Client: The target is a DUF4258 domain-containing protein from Deinococcus.

Target sequence: MTGGFDFTTEEVQQWEIDAIWQAIDESTLRFSLHAASELSLDALTTEDVLDAISLYDEVSKDLPDNDLGRAAGINFDRHLETVTIRAKVGWNRNGYYIVITVMSN

Starting minibinder: QYLTKPEVEKMPKEEAARLFRPARSYRNAYVVRAPYRSLREAKAMSDLLRERLDVRGGALGRDRGVLRYVTDSEEDARRVAAALEEIRRELQ

Computed backbone of the complex, before any changes:
């Protein structure tokens, strides 16, 4: 349990969500530079992303995949009137959760 | 769609705050606020509200320990306020 996620299953566990929510409550959830640039381009705020994570409609887990180069993490999807916001939260080896991707569609 | 490196720790805190400015202020809008004690409670309130009133989650937000709903309809605001008050009592 020390790596931030349980990679033995594709099912998102409640403790994983709770850990990310604790990071929100403690103001220790970080944003990557890539995610920050995505927010600026889409005119989204960090509050929009935090709301997507806390009031999500769907969650899914991306397991590590060396062949695809896919970063592991949990996707939080929130359906707004005209778009869906997806925030992907990863785990940095320095010991913190981090938003690594933000998309709106 | 795949990220190779997160770099958040390199961004100065004040620069990040400027990039993530708050949404514009609402003019002639109604705001319904309901306090919550935890994010688990906020999620439960949101889920119940959306189930009972078929409200889109996109109209809901959070602000300083408060679930917030914004609408341009007074009738809509009154419906949501009443539902949230009932839901909060149930979750006590």
């Amino acid at each position: 349990m020390t790596g931030g996620f349980d990679f033995t299953t594709e099912e998102v566990q409640q403790w994983e969500i709770d850990a990310i929510w604790q990071a929100i409550d403690e103001s220790t959830l970080r944003f990557s530079l890539h995610a920050a640039s995505e927010l600026s381009l889409d005119a989204l705020t960090t509050e929009d992303v935090l709301d997507a994570i806390s009031l999500y409609d769907e969650v899914s887990k991306d397991l590590p995949d060396n062949d695809l180069g896919r970063a592991a993490g949990i996707n939080f999807d929130r359906h707004l009137e005209t778009v869906t916001i997806r925030a992907k939260v990863g785990w940095n080896r320095n010991g913190y959760y981090i938003v690594i991707t933000v998309m709106s569609n | 769609q795949y990220l190779t490196k997160p770099e958040v720790e390199k961004m100065p805190k004040e620069e990040a705050a400027r990039l993530f400015r708050p949404a514009r202020s609402y003019r002639n809008a109604y705001v319904v606020r309901a306090p919550y004690r935890s994010l688990r409670e906020a999620k439960a309130m949101s889920d119940l509200l959306r189930e009972r009133l078929d409200v889109r989650g996109g109209a809901l937000g959070r602000d300083r320990g408060v679930l917030r709903y914004v609408t341009d309809s007074e009738e809509d605001a009154r419906r949501v306020a009443a539902a949230l008050e009932e839901i909060r009592r149930e979750l006590q």

Consultant: All structures and outcomes here are computed predictions rather than measurements, and real binding may differ.

Client: What does G61A do in the first round?

Consultant: G61, on the binder's second strand, only brushes the target's D51, L55 and R78. The substitution comes out about level in the prediction, so the starting design remains the current lead. Alanine grazes the same residues, suggesting that a methyl group fits but adds little. Elsewhere, binder V8 and R62 lose their packing against target F31 and S54, respectively.

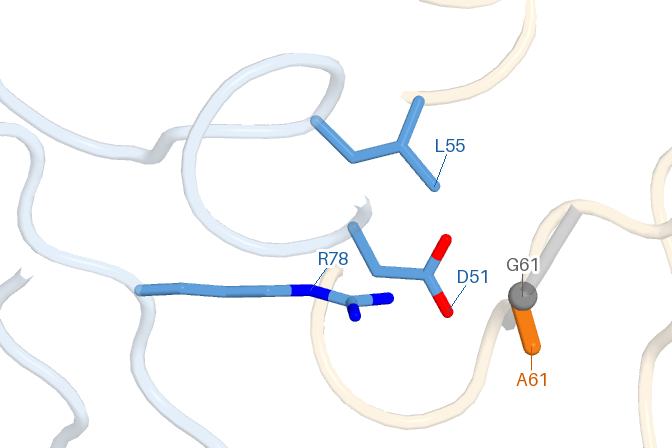
G61A, with the old residue in gray, the new one in orange and target D51, L55 and R78 in blue. Dashes in these pictures mark polar contacts in a single prediction; the text counts only contacts that most of the models share.

Client: What about K43Y, on the binder's third helix?

Consultant: K43 rests against the target's W21, L55 and Y56. With tyrosine, the design falls far behind in the prediction. It has no reliable placement on the target, perhaps because a rigid ring cannot fit where the flexible lysine lies.

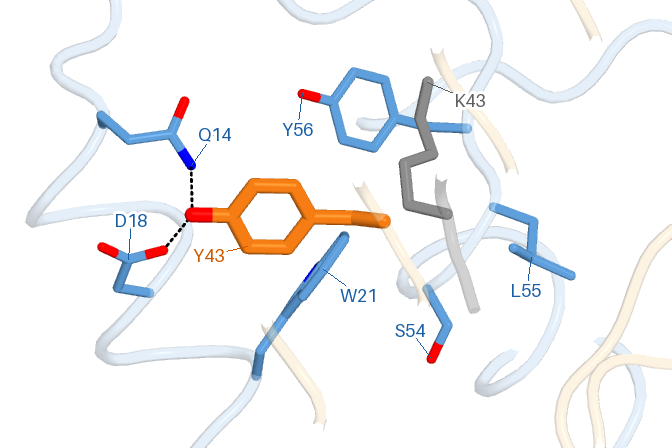
K43Y beside target W21, S54, L55 and Y56.

Client: And L39V, on the same helix?

Consultant: L39 leans on the target's W21 and S54. The modelled interface improves greatly, and this becomes the current lead. Valine keeps both contacts, adds target I24 and D25, and hydrogen-bonds to D25 through its backbone. The binder shifts, bringing its R40 against W21 while giving up contacts with target F31, E81 and R78. The shorter side chain probably lets the helix settle more snugly.

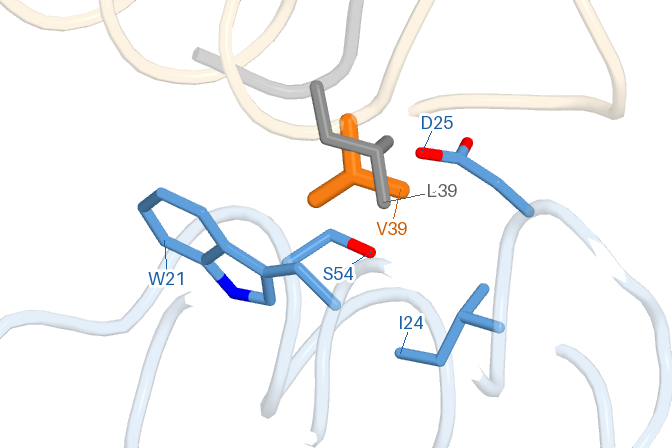
L39V with target W21, I24, D25 and S54.

Client: With V39 carried forward, how does L60Y fare?

Consultant: L60, on the binder's second strand, makes a backbone hydrogen bond to target R78. This variant comes out behind in the prediction. The binder moves, and tyrosine only skims target D51 and R78, so its bulk may push the strand out of position.

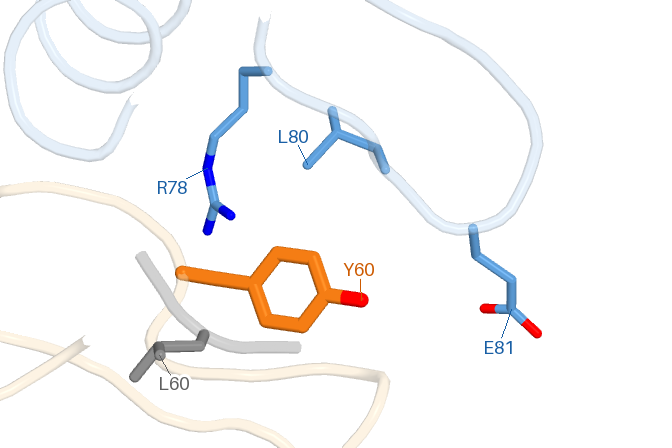
L60Y near target R78, L80 and E81.

Client: What happens with K43M?

Consultant: In the current lead, K43 lies against target W21, L55 and Y56 and also hydrogen-bonds to the Y56 backbone. The modelled interface deteriorates sharply. Methionine keeps the packing but cannot donate that bond, and binder R62 comes off target L55 as the pose changes. Together with the tyrosine result, this suggests the site needs both lysine's slender chain and its charged tip.

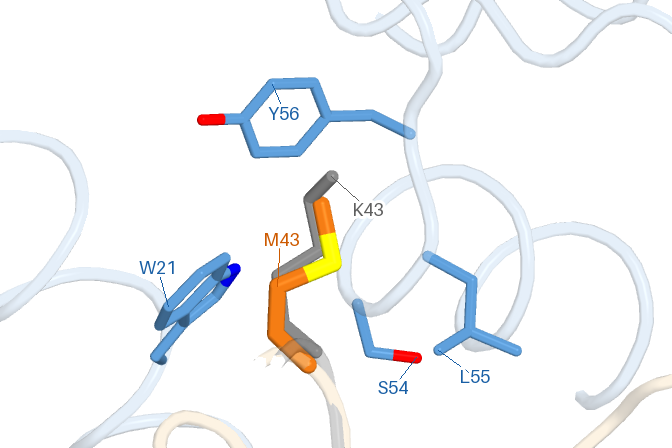
K43M alongside target W21, S54, L55 and Y56.

Client: How about R50L, further along that helix?

Consultant: R50 forms a salt bridge with target D57 but also sits near the positive charge of target R78. The prediction is essentially unchanged, and the current lead keeps arginine. The binder shifts, with leucine making no lasting contact. Losing an attraction and a repulsion together may roughly cancel out.

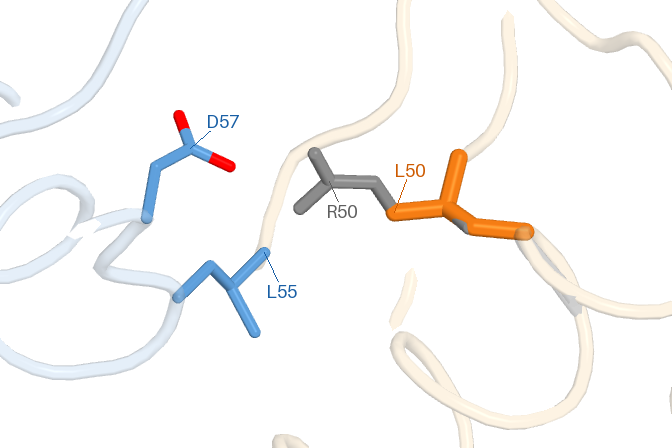
R50L with target L55 and D57.

Client: What does R40Q do, also on the third helix?

Consultant: R40 makes a salt bridge to target D18 and lies against target W21. Glutamine puts the design far behind in the prediction. No dependable bound arrangement emerges, plausibly because a shorter, neutral side chain cannot replace the charge pair.

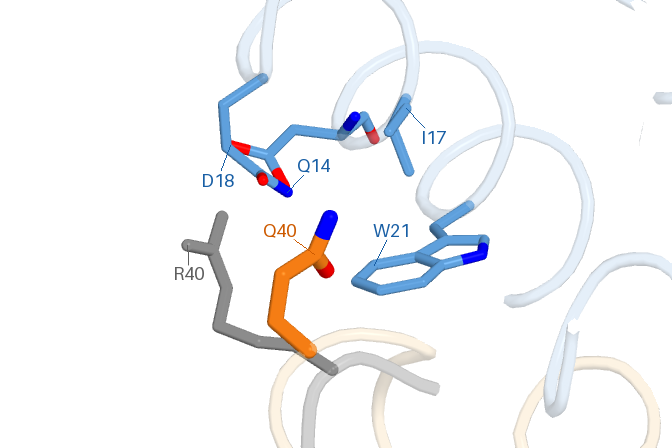
R40Q laid onto the earlier design's pose, with target Q14, I17, D18 and W21.

Client: And V39Y?

Consultant: V39 nestles among the target's W21, I24, D25 and S54. The modelled interface deteriorates severely, and the binder can no longer be placed with confidence. With valine ahead of both leucine and tyrosine, this spot seems to suit a compact hydrophobic residue.

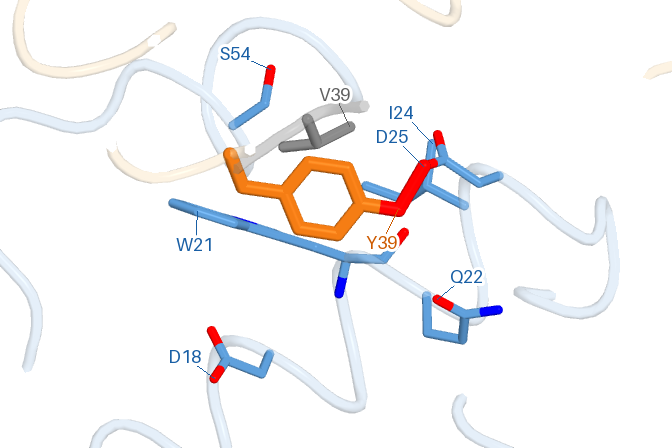
V39Y amid target W21, I24, D25 and S54.

Client: How does the round with R40H go?

Consultant: The binder's arginine engages target D18 and W21, and with histidine the design trails by a wide margin in the prediction. The ring still meets W21, but the salt bridge is gone. Histidine is shorter and mostly uncharged at neutral pH, which likely explains the loss.

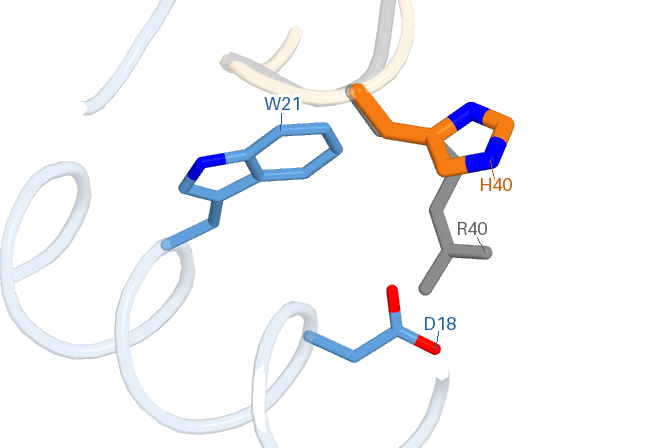
R40H next to target D18 and W21.

Client: What about R40N?

Consultant: Again the starting point is arginine's hold on target D18 and W21. The modelled interface deteriorates greatly. Asparagine touches W21 without pairing with D18, and as the binder moves, its K43 loses the bond to the target's Y56 backbone. Contact with the tryptophan alone appears insufficient.

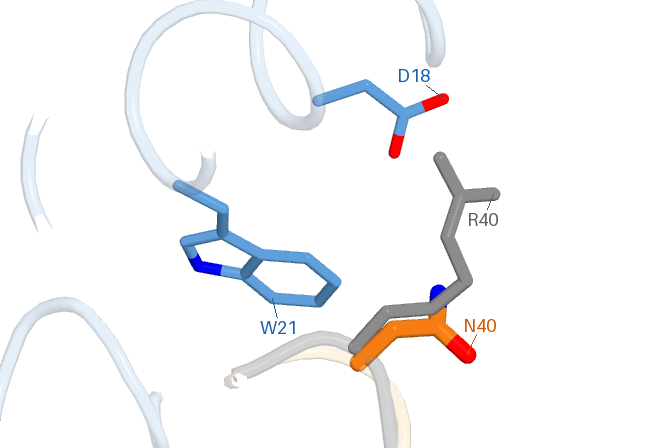
R40N with target D18 and W21.

Client: And R40Y?

Consultant: This puts a large aromatic residue in place of the arginine spanning target D18 and W21. It comes out far behind in the prediction, with no convincing docked position. All four replacements lack arginine's dependable positive charge, which points to the salt bridge as the likely requirement.

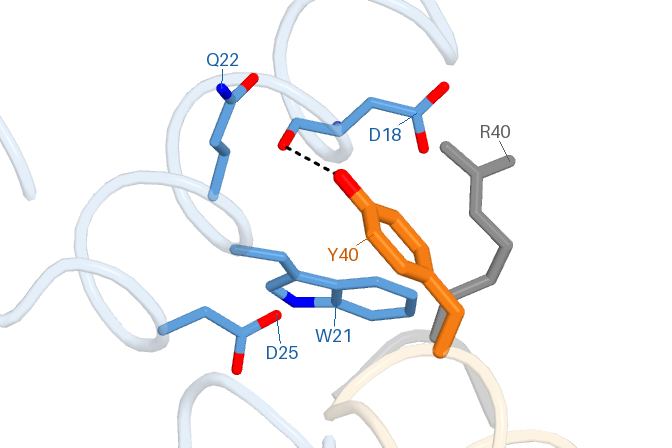
R40Y near target D18, W21, Q22 and D25.

Client: What does Q1N do, in the loop at the binder's N-terminus?

Consultant: Q1 has no persistent target contact in the current lead. The two designs are roughly tied in the prediction, so glutamine stays. Asparagine finds no steady partner either, which may be why it matters little. The pose does move, and binder R62 trades a backbone hydrogen bond to target D51 for a salt bridge with it.

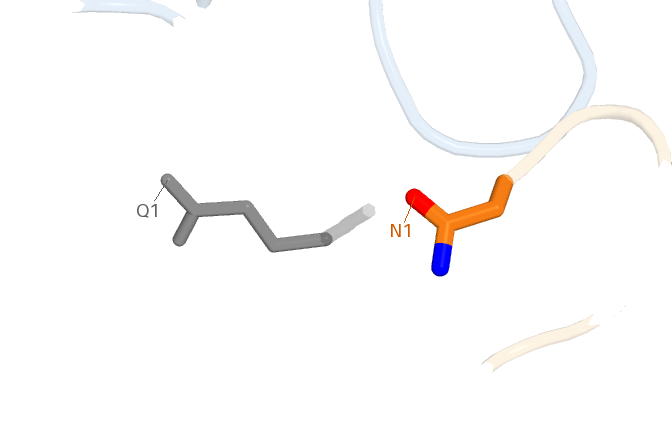
Q1N, with the old binder laid onto the new pose and no target residue close enough to draw.

Client: How about G58A, in the loop before the binder's second strand?

Consultant: G58 makes no stable contact with the target. Alanine comes out ahead in the prediction, giving a new current lead. It lightly touches target R78, while the binder repositions and its R62 stops packing against target D51. So faint a contact hardly explains the gain; alanine may instead restrain a flexible loop.

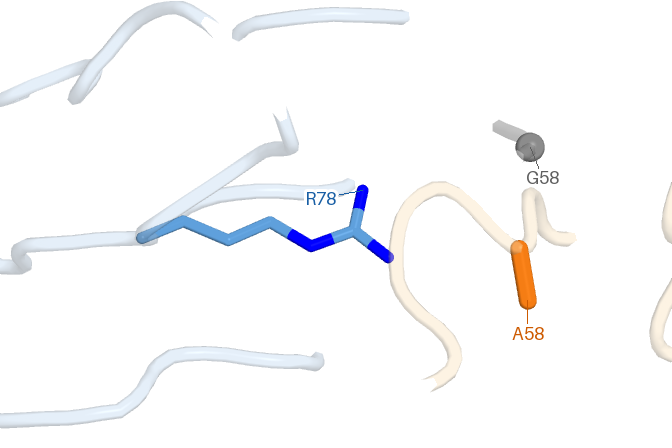
G58A near target R78, with the old binder laid onto the new pose.

Client: With V39 and A58 both in place, what does L60Y do?

Consultant: L60 now only grazes target D51 and L55. The modelled interface deteriorates steeply, even though tyrosine lies against target E47, L50 and D51 and makes a backbone hydrogen bond to D51. Binder R56 also gains a salt bridge to target D57. These contacts do not explain the result, but the binder shifts in both rounds with L60Y, so the ring may force a less favorable fit.

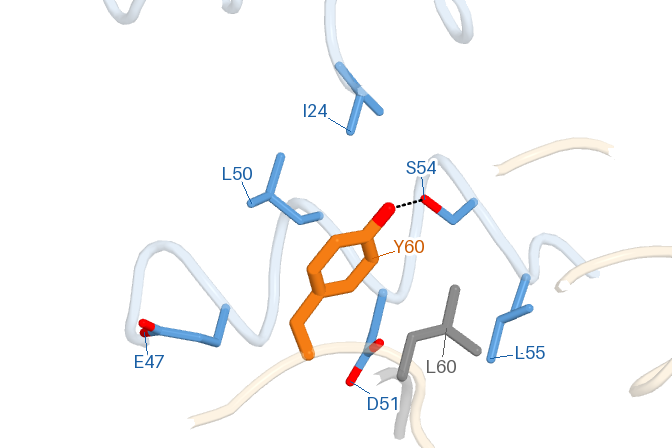
L60Y among target E47, L50, D51 and L55.

Client: And T71V, on the binder's third strand?

Consultant: T71 has no consistent partner on the target. The substitution lands behind the current lead in the prediction. Valine has no partner either, yet the pose changes. Contacts offer no explanation, though losing the hydroxyl might disturb the binder's own fold.

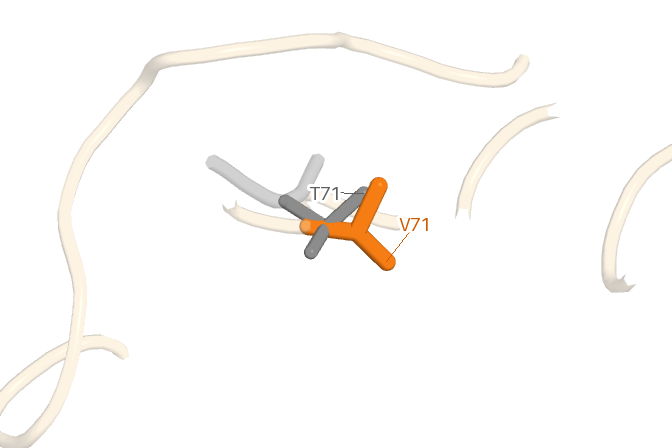
T71V, with the old binder laid onto the new pose and no target residue near enough to show.

Client: What happens with A58E?

Consultant: Binder A58 just reaches target R78. With glutamate, the design drops far behind in the prediction, and its position on the target becomes uncertain. An opposite charge nearby does not guarantee a salt bridge; this loop may lack room for a long, charged side chain, or target D57 may repel it.

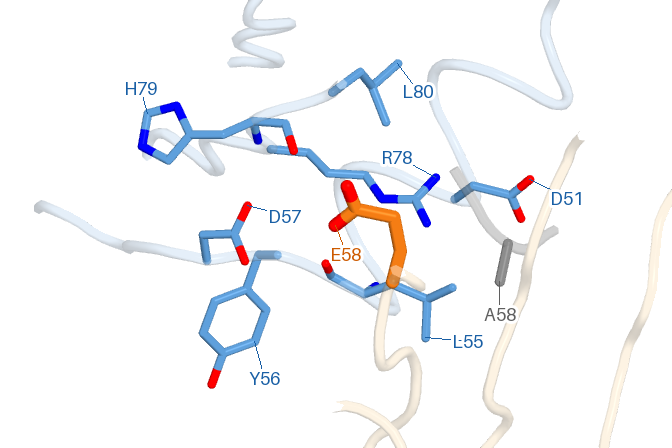
A58E laid onto the earlier design's pose, with target D51, L55, D57 and R78.

Client: Which design is best overall?

Consultant: The one carrying L39V and G58A, which comes out far ahead of the start and has a confidently predicted interface.

Final sequence: QYLTKPEVEKMPKEEAARLFRPARSYRNAYVVRAPYRSVREAKAMSDLLRERLDVRGAALGRDRGVLRYVTDSEEDARRVAAALEEIRRELQ

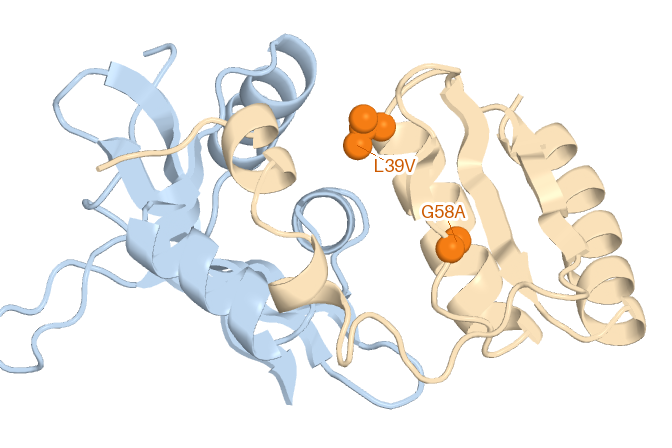
The whole final complex, with the target in pale blue, the binder in pale orange and the side chains from L39V and G58A as orange spheres.

Client: So what does this target want from a binder?

Consultant: The predictions favor a third helix seated against target W21 through three binder positions. Position 39 does best with a compact hydrophobic valine, against W21 and S54. Position 40 calls for a long, positive side chain, with arginine pairing with target D18. Position 43 suits lysine, which lies along target W21, L55 and Y56 and bonds to the Y56 backbone. Off the helix, alanine is preferred at binder position 58.

In the final model, the binder's N-terminal region also takes part: Y2 meets target Y96 and I98, L3 and V8 engage target F31, and K5 pairs with target E47. Their preferences are untested. The salt bridge from binder R50 to target D57 appears dispensable.

The predictions disfavor tyrosine at binder positions 39, 40, 43 and 60, loss of the positive charge at 40 or 43, glutamate at 58 and valine at 71. They favor a close fit with the key polar bonds intact over bulk that merely adds contacts.